User: The target is an NlpC/P60 domain-containing protein from Acinetobacter: MSIDNLLDRTWSNEYTCNEFAIEAWMQITGEDIAKRLQDSLNGQKPFKKLRKQKSPCIVYMTNNDRSSTHVGLFYCDKLLHLTPCGVQFIPLEFMQNHFKEVRFYK

The starting binder is a nanobody: QVQLVESGGGLVQAGGSLRLSCAASGSDRPMDFMGWYRQAPGKQRELVAAIYSNGKLKYGDFVKGRFTISRGNAKNTVYLQMNSLSVEDTAVYYCAAVLWEPIGYIKPYWGQGTQVTVSS

In silico complex, binder last:
């Protein structure tokens, strides 16, 4: 599935890495994960934690404190994510040690 | 502004060795990541070896035991020692360097590539 139409998304107060991940996941898989995020807020566990990355999967990046967390997708062996500087589609290993922990979900 | 200069590629017989080098200029701070990728004609670019600023190493699955990445004494310099080369190692080898920016932004830099050709 091509993701070329996603490469022009820009960061705003109403459209961050979270909204980008929801849009990209829908385009790649046909599933709207916005509902799963609401279910998670209601105390359900709608995401399965993976032992390692699989294409496609959700990539959750955190410093394990109250600092910013970040989310993207693993797709075609790369990280697809939206930053304040634009969309990146880059090798996952460029990001891994930037955060204290990286988790994979589906 | 950041520029990567690769060297050390060339033609080598199967079973032989080569040492690639890469230096990043134009930054006073250490690179958060430096590493090597390779791409053979018709194939996707793949990770060969990487070293992070904290000293952690990462190798492609095909490389363990034959190739070693190390830091040089010069600032922002890495080497790839490639031993026991085979024809399947023939590719263009690219140096990559990364600076991490706030809020998850990644600033990657790529070298122009150096050809490694392994003859049987």
């Amino acid at each position: 599935m091509s993701i070329d139409n996603l490469l022009d998304r820009t960061w705003s107060n109403e459209y961050t890495c979270n909204e980008f991940a929801i849009e990209a996941w829908m385009q790649i898989t046909g599933e709207d994960i916005a509902k799963r995020l609401q279910d998670s807020l209601n105390g359900q566990k709608p995401f399965k934690k993976l032992r390692k990355q699989k294409s496609p999967c959700i990539v959750y990046m955190t410093n394990n404190d109250r600092s910013s967390t970040h989310v993207g997708l693993f797709y075609c062996d790369k990280l697809l994510h939206l930053t304040p500087c634009g969309v990146q589609f880059i090798p996952l290993e460029f990001m891994q040690n930037h955060f204290k922990e990286v988790r994979f979900y589906k | 502004q950041v520029q990567l200069v690769e060297s050390g590629g060339g033609l080598v017989q199967a079973g032989g060795s080569l040492r690639l080098s890469c230096a990043a200029s134009g930054s006073d701070r250490p690179m958060d990541f430096m590493g090597w990728y390779r791409q053979a004609p018709g194939k996707q670019r793949e990770l060969v070896a990487a070293i992070y600023s904290n000293g952690k190493l990462k190798y492609g699955d095909f490389v363990k035991g034959r190739f070693t990445i190390s830091r040089g004494n010069a600032k922002n310099t890495v080497y790839l020692q490639m031993n026991s080369l085979s024809v399947e190692d023939t590719a263009v080898y690219y140096c990559a360097a990364v600076l991490w920016e706030p809020i998850g932004y990644i600033k990657p830099y790529w070298g122009q590539g150096t050809q490694v050709t392994v003859s049987s």

Where does it sit?

Reply: It covers the target's helical Glu93, Phe94 and Met95, strand residues Gln88 and Ile90, and nearby loops. Numbering is sequential along each chain. All structures and outcomes here are computed predictions, with no laboratory measurement behind them.

User: Binder Ile106, in CDR3, makes a backbone hydrogen bond to target Gln88 and rests against Ile90, Phe94 and Met95. Does Ile106 to Val enhance predicted affinity?

Reply: Yes, predicted affinity is enhanced, and this becomes the working design. Valine keeps those contacts, while binder Ile103 gains target Trp11. The smaller branched side chain may let the loop settle better.

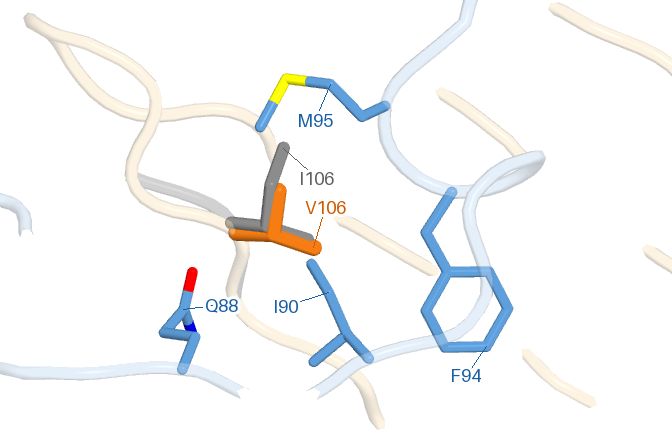
Ile106 to Val, with the old side chain gray, the new one orange, and target Gln88, Ile90, Phe94 and Met95 blue. Here and below, any dashes link polar atoms that lie close in one sampled model; a bond that most other predictions lack is treated as absent in the text.

User: Against those same target residues, is binding gained or reduced with Val106 to Leu?

Reply: Greatly reduced, in the prediction, and no reliable pose emerges. Valine and isoleucine branch next to the backbone, while leucine branches farther out and may fit poorly.

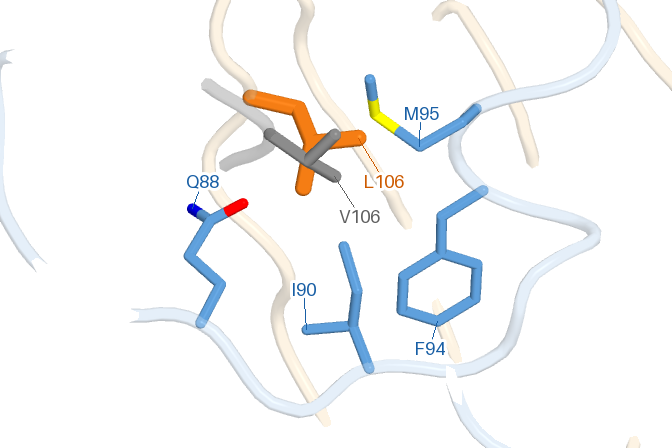
Val106 to Leu beside target Gln88, Ile90, Phe94 and Met95.

User: Binder Phe33 touches target Glu93 and Phe94, Ile103 touches Trp11 and Pro84, and Tyr105 touches Thr83, Cys85 and Gln88. What's the likely effect of Phe33 to Val, Ile103 to Thr and Tyr105 to Phe?

Reply: Likely a loss in binding. Val33 only grazes target Phe94, Thr103 retains just Pro84, and Phe105 keeps tyrosine's partners. Reduced hydrophobic coverage is a plausible cause.

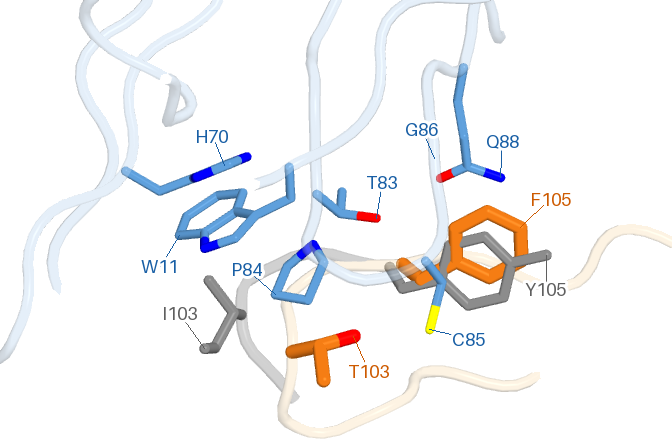
Tyr105 to Phe and Ile103 to Thr near target Trp11, Pro84, Cys85 and Gln88.

User: Binder Gly104 skims target His70, His81, Thr83, Gln88, Met95, His98 and Phe99. Would Gly104 to Gln tighten or loosen the grip?

Reply: Loosen it, as modelled. Glutamine leans on target His70, but binder Ile103 loses Trp11. A flexible, polar amide may gain too little among these rings to repay shedding its water.

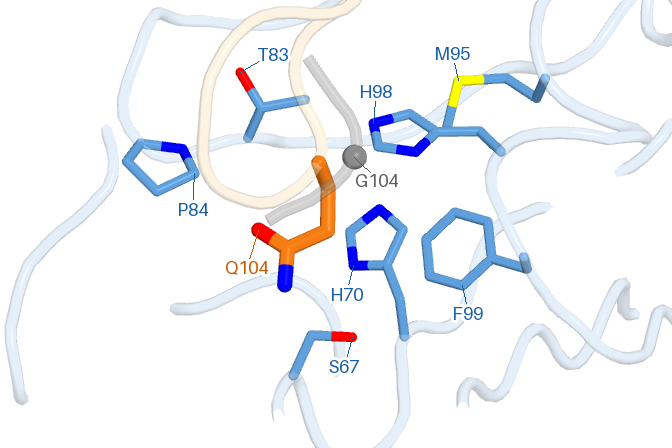
Gly104 to Gln near target His70, Met95 and Phe99.

User: Binder Tyr52, in CDR2, hydrogen-bonds to the target's Glu93 backbone and touches Asn97. Does Tyr52 to His, with Gly104 to Trp at that lightly engaged position, enhance affinity?

Reply: Yes, enhancement is predicted, and both carry forward. His52 touches and hydrogen-bonds to target Asn97. Trp104 spreads across target Trp11, Ser68, Thr69, His70, Met95 and Phe99, though binder Ile103 loses Trp11. The filled space, the new bond or both could be responsible.

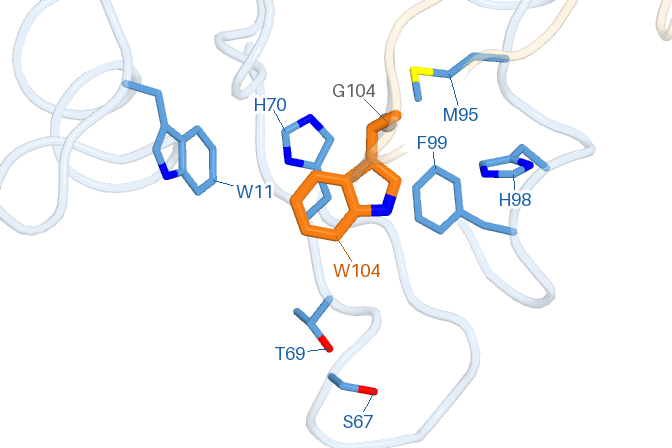
Gly104 to Trp among target Trp11, His70, Met95 and Phe99.

User: Binder His52 bonds to target Asn97, which Asn54 brushes, and Val106 meets Gln88, Ile90, Phe94 and Met95. Is binding gained or reduced with His52 to Tyr, Asn54 to Gln and Val106 to Asn?

Reply: Predicted binding is sharply reduced, with no dependable placement. Polar asparagine against a hydrophobic patch is a suspect, but this round doesn't isolate it.

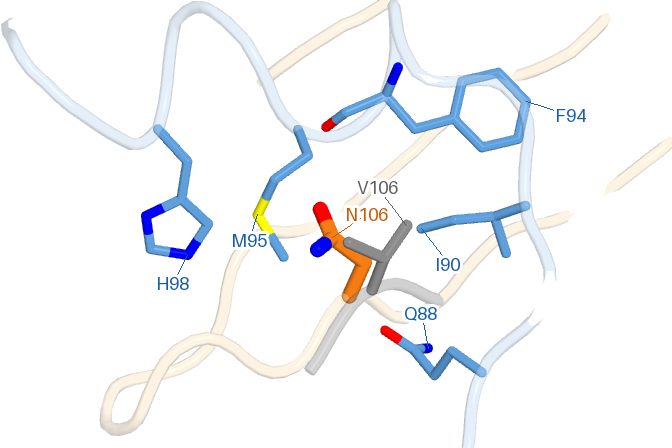
Val106 to Asn beside target Ile90, Phe94 and Met95.

User: Binder Trp104 covers the surface around target His70, and Pro108 rests on Phe94. What's the likely effect of Trp104 to Tyr with Pro108 to Trp?

Reply: Likely a large loss in binding, and the pose is too uncertain to read. Replacing a compact, rigid proline with tryptophan might crowd target Phe94 or reshape CDR3, though either substitution could contribute.

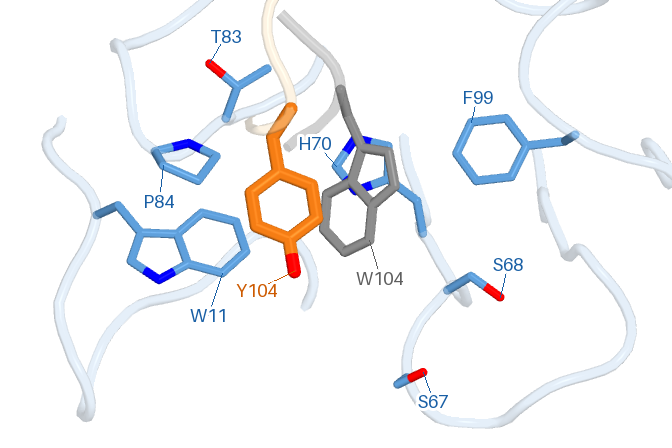
Trp104 to Tyr near target Trp11, His70 and Phe99.

User: Binder Asn54 and Lys56 graze target Asn97, while Tyr105 lies against Cys85 and Gln88. Would Asn54 to His, Lys56 to Asn and Tyr105 to Phe tighten or loosen the grip?

Reply: Loosen it, by prediction. His54 has no steady partner, Asn56 still grazes target Asn97, and Phe105 contacts Thr83, Cys85 and Gln88. Binder His52 loses its hydrogen bond to Asn97, so the cost may be indirect.

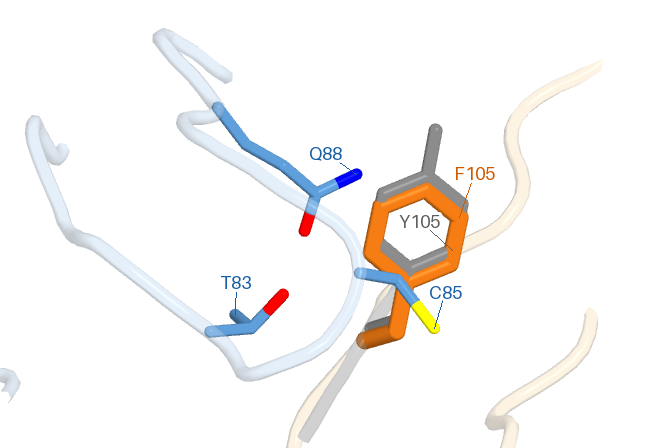
Tyr105 to Phe beside target Thr83, Cys85 and Gln88.

User: Binder Phe33 contacts target Glu93 and Phe94, Ile103 contacts Pro84, and Pro108 contacts Phe94. Do Phe33 to Ile, Ile103 to Trp and Pro108 to Tyr enhance affinity?

Reply: No, expected affinity is greatly diminished, and the binder cannot be placed reliably. Reshaping both of those neighbours of target Phe94 may spoil the fit around its ring.

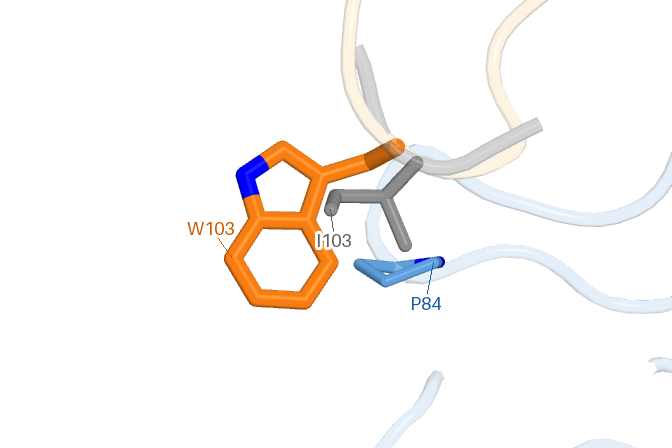
Ile103 to Trp near target Pro84, overlaid on the earlier design's pose.

User: Binder His52 still bonds to target Asn97, Tyr105 meets Cys85 and Gln88, and Val106 covers the patch around Met95. Is binding gained or reduced with His52 to Phe, Tyr105 to Phe and Val106 to Thr?

Reply: Much reduced, as computed, without a trustworthy pose. Phenylalanine cannot make histidine's hydrogen bond, and threonine, though shaped like valine, brings a hydroxyl to a greasy surface. Either might matter.

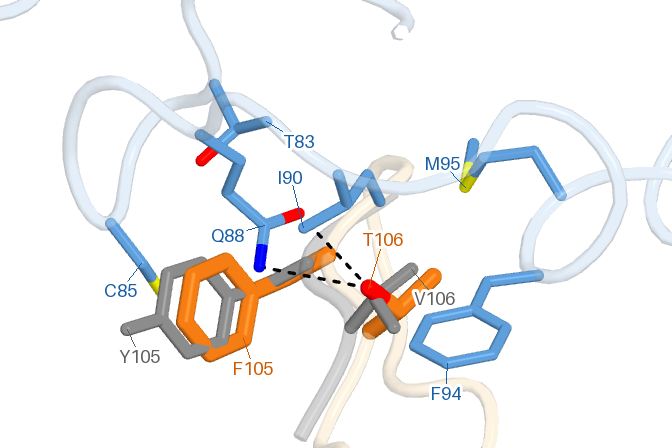
Val106 to Thr and Tyr105 to Phe near target Cys85, Gln88, Ile90 and Met95.

User: Binder Trp100 hydrogen-bonds to the target's Phe94 backbone and lies against Asn97 and His98. Ile103 touches target Pro84, and Trp104 covers the His70 area. What's the likely effect of Trp100 to Tyr, Ile103 to Gly and Trp104 to Pro?

Reply: Likely a gain in binding, and all three join the working design. Tyr100 preserves tryptophan's contacts, the Gly103 backbone bonds to target His98, and Pro104 meets His70, Thr83 and Pro84. Binder Tyr37 gains packing against target Pro91 and Glu93, as does Ala96 against Phe94, while Val106 loses Ile90 and Phe94. Glycine and proline often suit turns, so loop shape may matter more here than bulk.

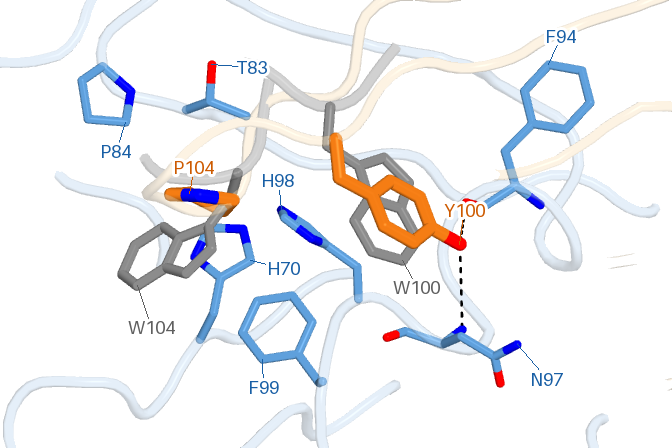
Trp104 to Pro and Trp100 to Tyr near target His70, Pro84, Asn97 and His98.

User: Binder Tyr100 now bonds to the target's Phe94 backbone and touches Asn97 and His98. Would Tyr100 to Leu tighten or loosen the grip?

Reply: Loosen it considerably, the prediction says. Leucine retains only target His98. It lacks both a flat ring and a hydrogen-bonding group, suggesting that hydrophobicity alone is insufficient.

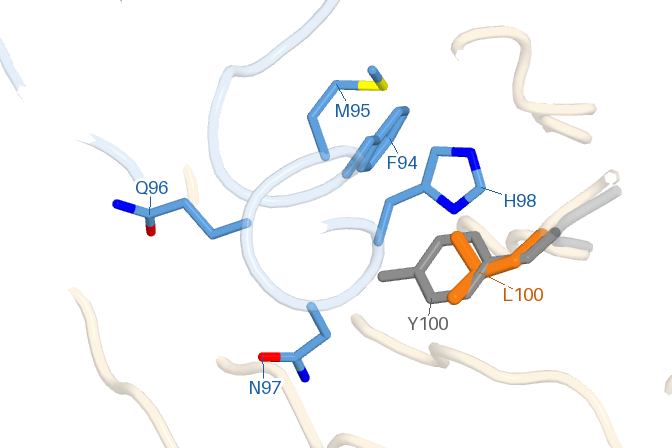
Tyr100 to Leu beside target Phe94, Asn97 and His98.

User: Binder Tyr100 keeps its partners, then, while Val98 touches target Phe94 and the Gly103 backbone bonds to target His98. Do Val98 to Ala, Tyr100 to Phe and Gly103 to Lys enhance affinity?

Reply: Yes, modelled affinity is enhanced, and all three are kept. Ala98 still touches target Phe94. Phe100 gives up the hydrogen bond but holds Asn97 and His98, suggesting the ring is what leucine lacks. Lys103 lies along target Asn63, His98 and Phe99 and bonds to the His98 backbone, which may contribute.

Elsewhere, binder Leu47 gains the packing against target Glu93 that Tyr37 loses, His52 moves from target Asn97 to Gln96, and Pro104 adds target Phe99.

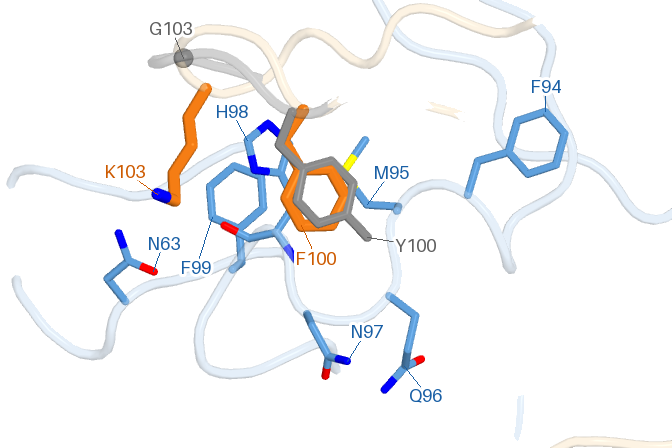
Tyr100 to Phe and Gly103 to Lys near target Asn63, Asn97, His98 and Phe99.

User: Binder Asn54 scarcely reaches target Asn97, while Val106 bonds to Gln88 and touches Phe94, Met95 and His98. Is binding gained or reduced with Asn54 to Ser and Val106 to Tyr?

Reply: Predicted binding is greatly reduced, with no settled pose. Tyrosine may be too large for valine's space, consistent with the leucine result at 106, although serine's part is unknown.

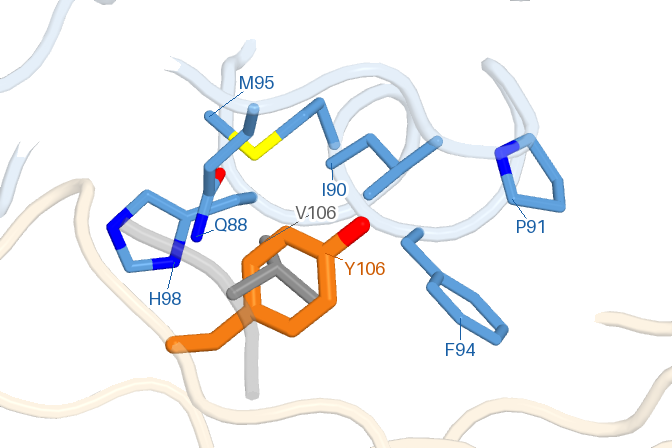
Val106 to Tyr near target Gln88, Phe94, Met95 and His98.

User: Binder Lys58 brushes target Glu93, and Glu101 bonds through its backbone to target His98. What's the likely effect of Lys58 to Ala with Glu101 to Arg?

Reply: Likely a steep loss in binding, leaving the placement uncertain. The old contacts don't explain it, though both substitutions alter charge.

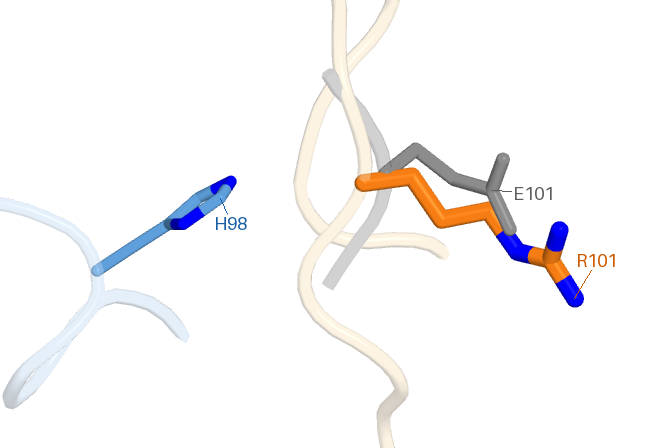
Glu101 to Arg near target His98, overlaid on the earlier design's pose.

User: Binder Phe33 rests on target Glu93 and Phe94, and Val106 sits against Phe94, Met95 and His98. Would Phe33 to Asp with Val106 to Tyr tighten or loosen the grip?

Reply: Loosen it greatly, as modelled, with no reliable arrangement. Aspartate could repel target Glu93, and tyrosine could again cause crowding.

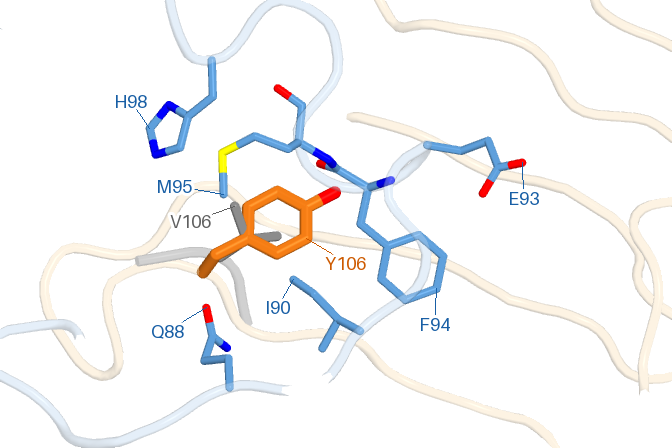
Val106 to Tyr near target Gln88, Phe94 and Met95, superimposed on the earlier design's pose.

User: Binder Ser53 has no consistent partner, while Ala96 and Pro108 both touch target Phe94. Do Ser53 to Glu, Ala96 to Val and Pro108 to Arg enhance affinity?

Reply: No, computed affinity is severely diminished, and the pose is unclear. Added bulk and charge around target Phe94 may be poorly tolerated.

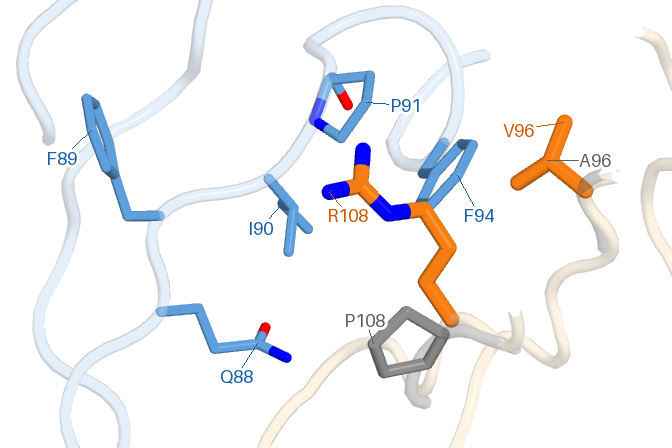
Pro108 to Arg and Ala96 to Val near target Pro91 and Phe94, overlaid on the earlier design's pose.

User: Binder Ala98 touches target Phe94, and Pro104 meets His70, Thr83, Pro84 and Phe99. Is binding gained or reduced with Ala98 to Val and Pro104 to Ala?

Reply: Reduced, in the prediction. Val98 keeps target Phe94, but Ala104 holds only His70 and Phe99. Binder Lys103 gains target Pro84 while losing Asn63 and its His98 bond, Leu47 loses Glu93, and Val106 regains Ile90. Proline's rigidity may help position the neighbouring lysine.

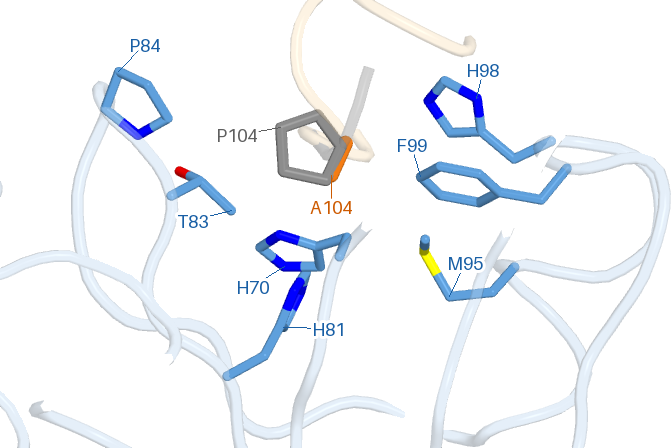
Pro104 to Ala near target His70, Thr83, Pro84 and Phe99.

User: Binder His52 touches target Gln96, Phe100 touches Asn97 and His98, and Lys103 engages Asn63, His98 and Phe99. What's the likely effect of His52 to Tyr, Phe100 to Tyr and Lys103 to Gly?

Reply: Likely no real change, so the working design stays. Tyr52 keeps target Gln96, adds Asn97 and bonds to the Glu93 backbone. Tyr100 adds bonds to the target's Phe94 and Asn97 backbones, while Gly103 makes only a backbone bond to His98. Binder Lys58 gains target Glu93, and Val106 gains Ile90. These additions may offset the lost lysine packing.

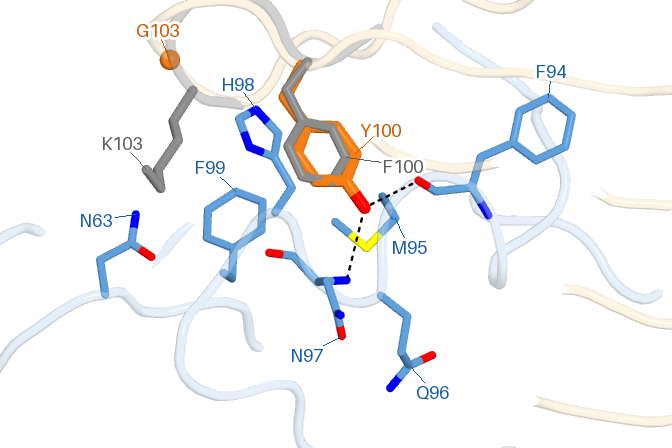
Phe100 to Tyr and Lys103 to Gly near target Asn63, Phe94, Asn97 and His98.

User: Which design ranks highest overall?

Reply: The working design, with this sequence: QVQLVESGGGLVQAGGSLRLSCAASGSDRPMDFMGWYRQAPGKQRELVAAIHSNGKLKYGDFVKGRFTISRGNAKNTVYLQMNSLSVEDTAVYYCAAALFEPKPYVKPYWGQGTQVTVSS

It differs from the start by His52, Ala98, Phe100, Lys103, Pro104 and Val106. Its predicted binding is far better, and its interface is modelled with confidence.

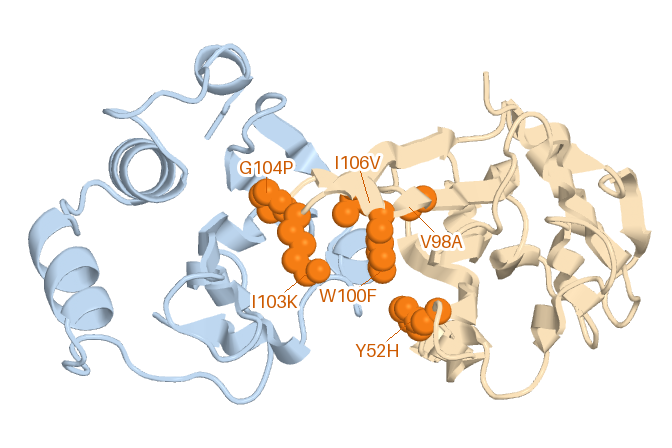
The final complex, with the target pale blue, the binder pale orange, and side chains that differ from the start as orange spheres.

User: What does this target want from a binder?

Reply: The predictions favor a close hydrophobic enclosure of target Phe94, built from the binder's aromatic Phe33, Tyr37 and Trp110 and compact Ala96, Ala98, Val106 and Pro108. Binder Tyr37 also hydrogen-bonds to target Glu93, and the Val106 backbone to Gln88.

Single substitutions give the clearest preferences: at binder position 106, a small hydrophobic side chain branched next to the backbone, and at 100, an aromatic ring facing target Asn97 and His98. Combined substitutions support Pro104 preceded by lysine or glycine, in a loop that hydrogen-bonds to target His98. Binder Glu101 and Tyr105 are worth retaining, though neither is varied alone.

The predictions argue against leucine at binder positions 100 or 106, and glutamine at 104. More tentatively, they disfavor polar or bulky residues at 106, large ones at 108, and removing the ring at 33.